Designing a helical minibinder against an EVE domain protein

How does a small helical protein hold a surface made largely of loops and mixed charge? The site on this target, an EVE domain-containing protein from the Terrabacteria group, presents an acidic loop, a pair of arginines and small nonpolar patches. Burying polar groups costs them their water, so a binder must offer suitable partners in return.

Target sequence: MAQYIFNLVPADAANGQAVREVAARCLRPGMWGIDADEAYADELAPGDQVLIYLGAPERVFIGRAELASAVHDWTPSEAQGYPGDPTRGVSLAQIEEWDPPVPMQSVLSRIPSERARADFQTGVVLITPNEYETALAVATER

Starting binder, 89 residues: SILEELKKIAKIAAILFDEVEDLYYENGMDGDKDAAEEYKKIKRLIRRTIKLLKKGDPKDYAKIAKLLIELFKAIGKLLEMVIEAIANR

Every structure and outcome here is computed, a judgment of a modelled interface with no measurement behind it. Each design makes its swaps on the best design so far and is compared with it.

1. What happens with I50→V and K51→N, both on the binder's second helix? Result: predicted affinity holds about level, and the start remains the best design so far. Valine rests against target T122, as isoleucine did. Asparagine gives up lysine's hydrogen bond to the backbone of target A36 but bonds to the backbone of target D37 and A39, plausibly an even trade.

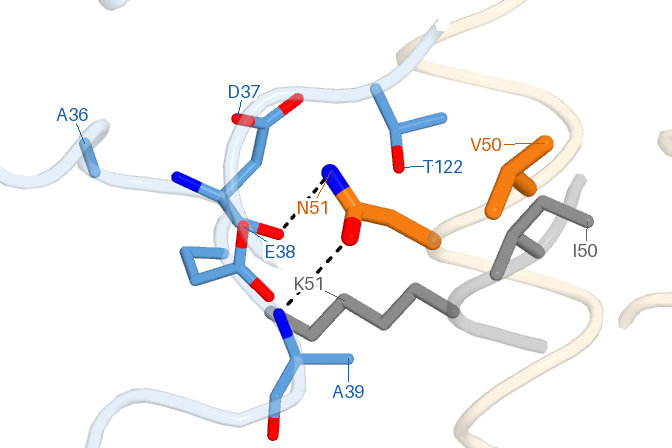
K51→N and I50→V are shown near target A36, D37, E38, A39 and T122, with old side chains gray, new ones orange and target residues blue. In every panel, a dashed line is a polar contact in that particular model; the text goes by what most predictions agree on, which may be fewer bonds.

2. On the first helix, what do E21→V and Y25→W do? Result: predicted affinity hardly moves, and neither swap is kept. Valine loses the salt bridge to target R59 and only grazes target A56. Tryptophan covers target A56 and P57, as tyrosine did. Either the bridge is dispensable or the larger ring makes up for it.

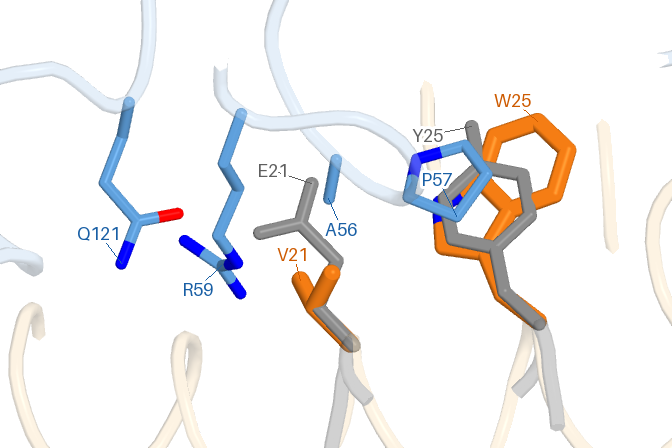
Y25→W and E21→V appear with target A56, P57, R59 and Q121.

3. How does the binder fare with I15→T on the first helix and K54→H on the second? Result: predicted affinity rises, and both swaps carry forward. Position 15 only brushes target A118 either way. Histidine keeps lysine's packing on target A39 and Y40, while the salt bridge to target E43 becomes a hydrogen bond. A compact, less flexible polar ring may suit this spot, though the swaps are not tested apart.

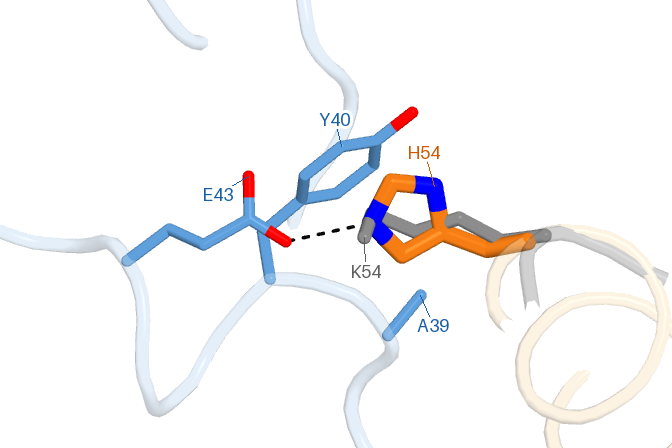
K54→H is drawn beside target A39, Y40 and E43.

4. What if Y25→V is paired with K51→N? Result: predicted affinity falls steeply, and the design is set aside. Valine still meets target P57 but leaves target A56. Asparagine loses lysine's salt bridge to target D37 and bonds to that residue's backbone. Since design 1 tolerated asparagine, albeit in a different background, the loss of the broad aromatic ring is the likelier cause.

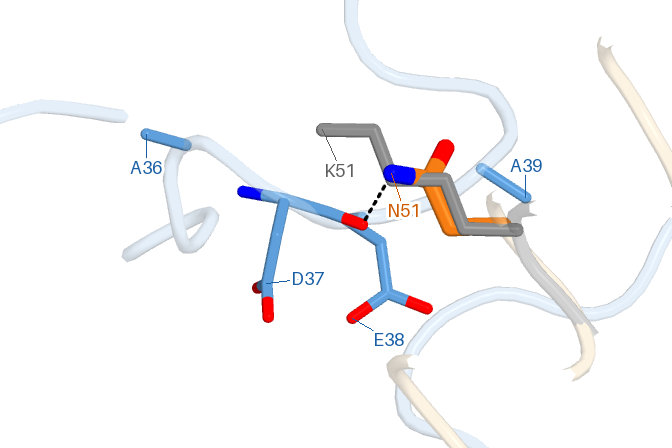
K51→N is shown at target A36, D37, E38 and A39.

5. What follows from D18→E on the first helix and H54→M on the second? Result: a large fall in predicted affinity, so design 3 stays the best design so far. Glutamate retains the salt bridges to target R59 and R117 and bonds to target Q121, but the binder's E21 and K43 lose hydrogen bonds to that glutamine. Methionine packs on target A39 and Y40 yet gives up the bond to target E43. The longer acid may disturb its neighbors, position 54 may need polarity, or both.

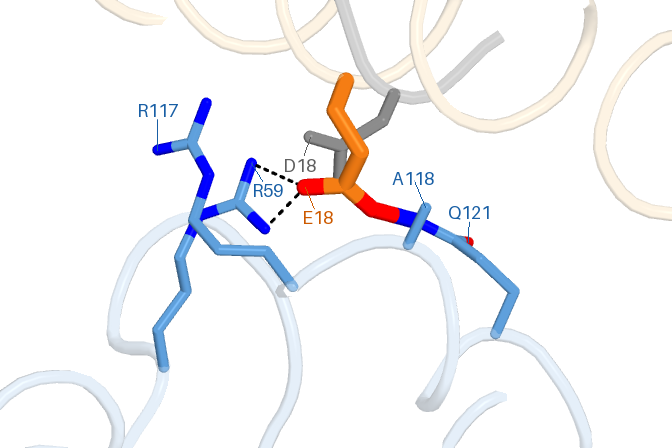
D18→E sits among target R59, R117, A118 and Q121.

6. What about D30→Y, in the binder's loop, with K43→R on the second helix? Result: predicted affinity is essentially unchanged, and the swaps are dropped. Position 30 stays at the fringe of the interface. Arginine keeps the hydrogen bond to the backbone of target Q121, loses the one to its side chain and leans on target V9. Either long, basic residue seems workable here.

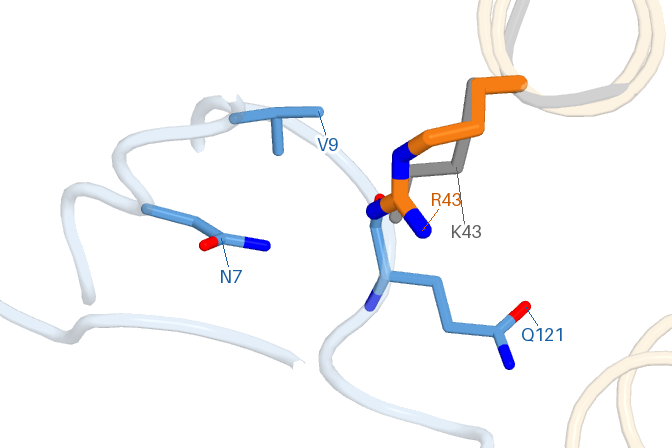
K43→R is pictured with target N7, V9 and Q121.

7. Where do A14→I and E19→N, both on the first helix, take the design? Result: predicted affinity rises, making this the best design so far. Alanine scarcely reached target A118, whereas isoleucine packs against both target A118 and Q121. Asparagine surrenders a salt bridge to target R117, while the binder's D18 gains a hydrogen bond to target Q121. Filling the gap at 14 is an attractive explanation, but the gain belongs to the pair.

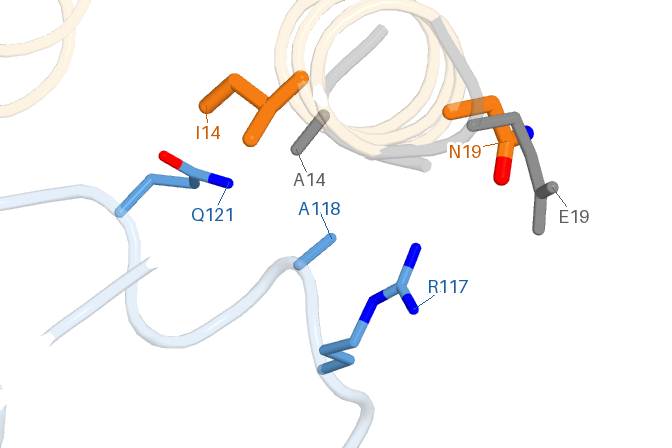
A14→I and E19→N face target R117, A118 and Q121.

8. What is the effect of I46→T and I50→V on the second helix? Result: no real change in predicted affinity, and design 7 stands. Position 46 only skims target T122 before and after, and valine at 50 preserves the packing on that threonine. The extra bulk of isoleucine apparently adds little at either place.

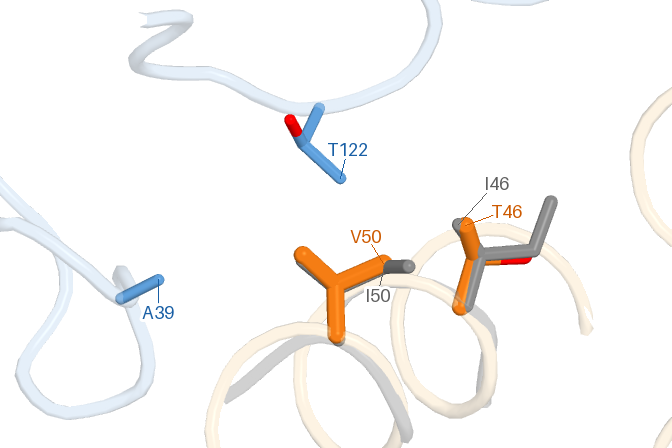
I50→V and I46→T are shown with target A39 and T122.

9. What comes of E21→L and Y25→D on the first helix, with K43→R and K51→E on the second? Result: predicted affinity falls sharply, and nothing is kept. The model cannot place this binder reliably, so its new contacts are unknown. Chemically, leucine cannot bridge to target R59, aspartate is a poor cover for target A56 and P57, and glutamate would put negative charge near target D37. No single swap can be blamed.

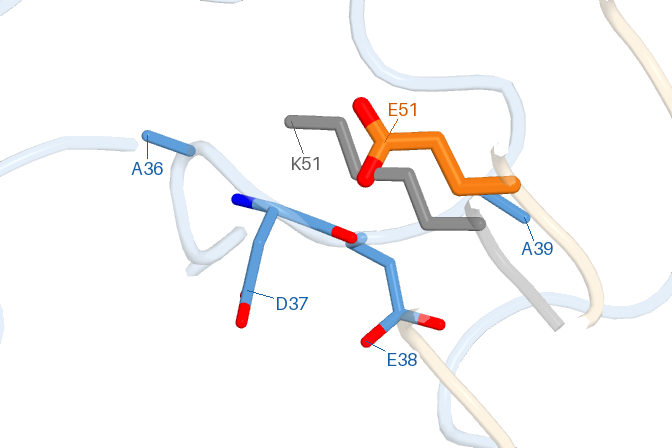
K51→E is displayed with target A36, D37, E38 and A39.

10. How do D22→K on the first helix and K51→F on the second play out? Result: predicted affinity falls a long way, and both are discarded. Aspartate formed salt bridges with target R59 and R117, while lysine finds no stable partner and is probably repelled by them. Phenylalanine lies against target D37 and E38 without lysine's polar bonds. This design alone cannot separate the two effects.

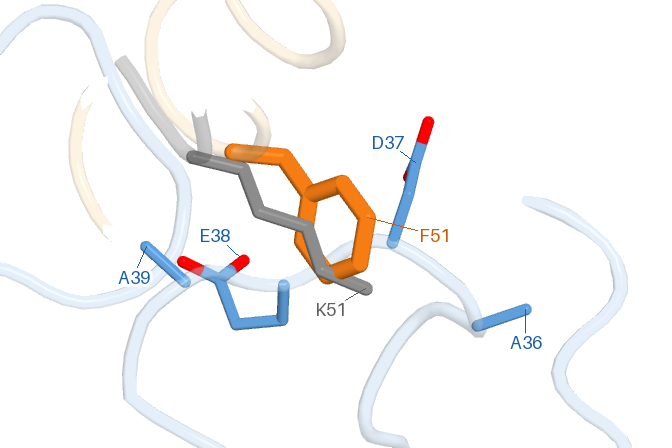
K51→F appears beside target A36, D37, E38 and A39.

11. What do we get from D18→Q on the first helix and K40→L on the second? Result: predicted affinity falls, leaving design 7 in place. Glutamine bonds only to the backbone of target R117, giving up aspartate's salt bridges to target R59 and R117 and its contacts with target A118 and Q121. Position 40 shifts its packing from target A11 to P10. The missing charge seems the likelier cost.

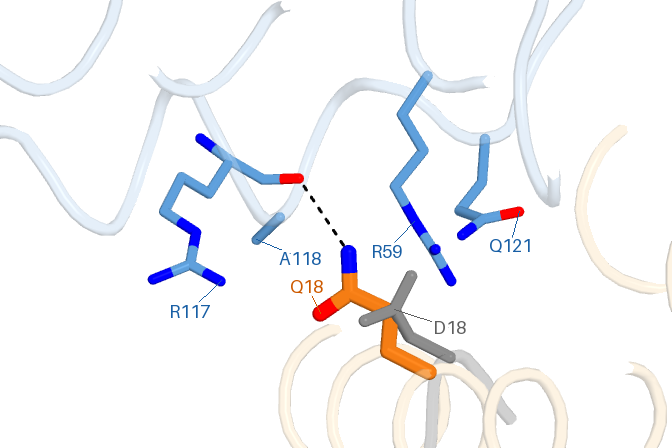
D18→Q is drawn with target R59, R117, A118 and Q121.

12. And K40→A with K43→Y, both on the second helix? Result: there is a fall in predicted affinity, and neither carries forward. Alanine all but loses touch with target A11. Tyrosine packs on target V9, A11 and Q121 and still hydrogen-bonds to that glutamine, though no longer to its backbone. The added packing may not repay what the lysines provided.

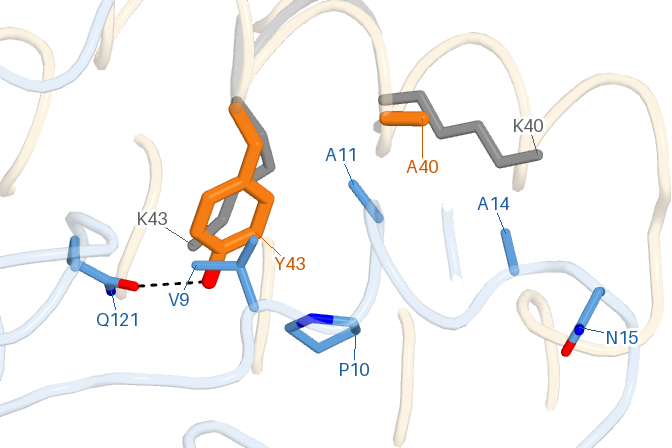
K43→Y and K40→A are shown near target V9, P10, A11 and Q121.

13. What happens when F17→L, D22→S and Y25→M on the first helix join I50→V? Result: predicted affinity falls heavily, and the design is dropped. Leucine largely loses phenylalanine's contact with target Q121. Serine offers target R59 a hydrogen bond in place of the salt bridges to both arginines, and the binder's E21 loses its bridge too. Methionine meets target P10 and A56 but leaves P57. Valine, still on target T122, was tolerated earlier, which points to the first-helix swaps.

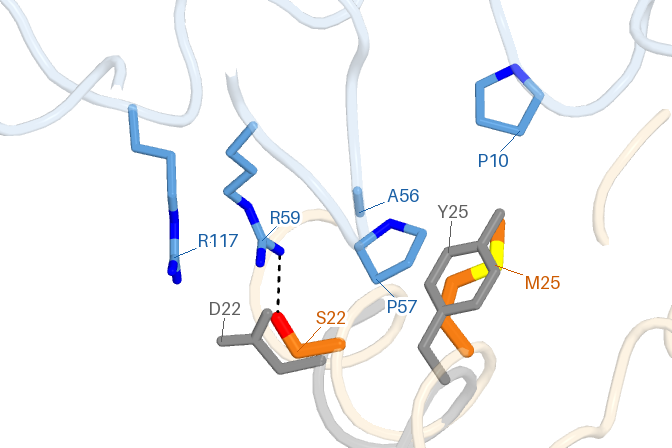
Y25→M and D22→S appear with target P10, A56, P57, R59 and R117.

14. What does K51→F do alongside K63→E on the third helix? Result: predicted affinity stays about where it was, so design 7 holds. Position 63 makes no lasting contact with the target, and phenylalanine again lies on target D37 and E38. Lysine's polar bonds at 51 thus look dispensable, which suggests that D22→K drove the loss in design 10.

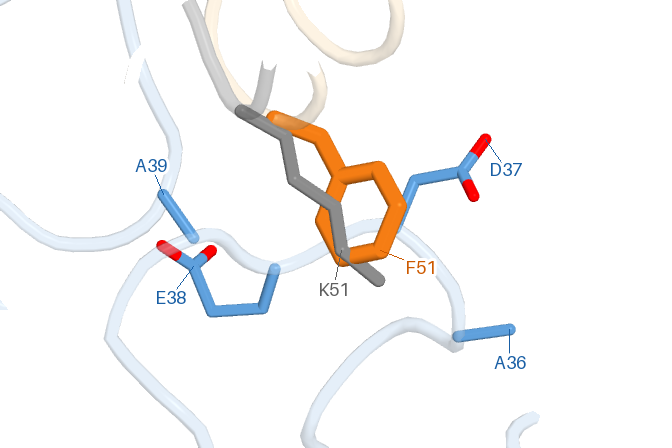
K51→F is pictured against target A36, D37, E38 and A39.

15. What about G31→N in the loop, I50→V and K51→G on the second helix, and A87→K on the third? Result: predicted affinity rises, and all four swaps carry forward. Positions 31 and 87 have no steady partner on the target, and valine keeps the contact with target T122. Glycine nearly withdraws from target D37 and A39, while the binder's R47 gains a salt bridge to target D37. Removing lysine may free that acid for the arginine, but the contacts do not settle which swap helps.

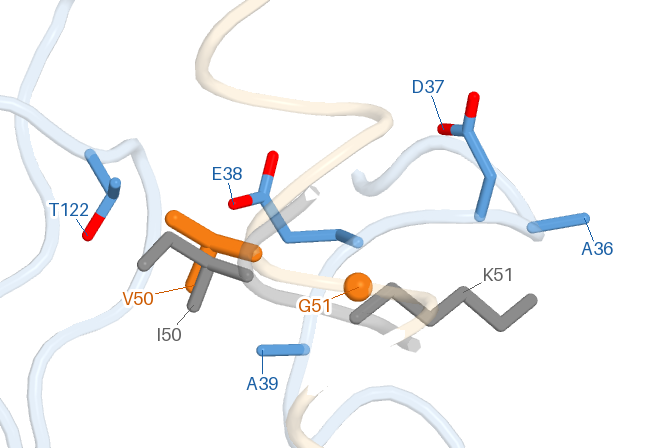
K51→G and I50→V are drawn with target A36, D37, E38, A39 and T122.

16. How do K8→A and N19→H on the first helix, D30→Y in the loop and G51→F on the second helix fare? Result: predicted affinity falls, and the swaps are not kept. Position 8 remains out of contact, histidine only grazes target R117, and tyrosine picks up target A14. Phenylalanine settles on target D37 and E38, and the binder's R47 loses its contacts with both. The ring may crowd out the arginine, although the other swaps could contribute.

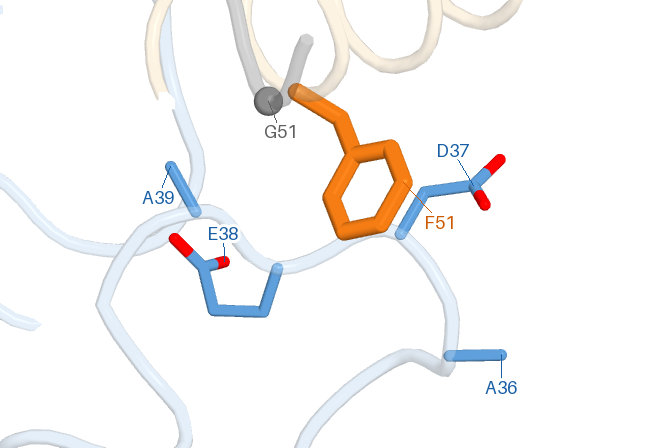
G51→F is shown at target A36, D37, E38 and A39.

Design 15 is the best overall, with a confidently modelled interface and a predicted affinity far above the start. It carries A14→I, I15→T, E19→N, G31→N, I50→V, K51→G, K54→H and A87→K.

Final binder: SILEELKKIAKIAITLFDNVEDLYYENGMDNDKDAAEEYKKIKRLIRRTVGLLHKGDPKDYAKIAKLLIELFKAIGKLLEMVIEAIKNR

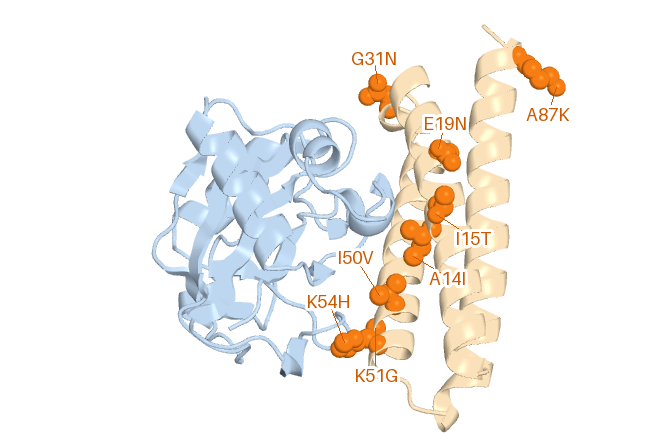
The whole final complex has the target in pale blue and the binder in pale orange, with side chains that differ from the start as orange spheres.

So what does this target want? On the binder's first helix, the predictions favor aspartates at 18 and 22, facing the target's R117 and R59 region, and an aromatic ring at 25 over target A56 and P57. The best design also sets hydrophobic I14 and F17 against target Q121, while the acid at 21 looks more replaceable.

On the second helix, they favor a long basic residue at 43 near target Q121, a branched hydrophobe at 50 on target T122, and histidine at 54 beside target Y40 and E43. K40 rests on target A11. R47, never varied, pairs with target D35 and D37, and glycine at 51 may leave it room to do so.

The predictions discourage neutralizing the acids at 18 and 22, reversing the charge at 22, removing the ring at 25, or putting bulk back at 51 once R47 reaches target D37. Every swap came in company, so these preferences remain inferences about computed binding.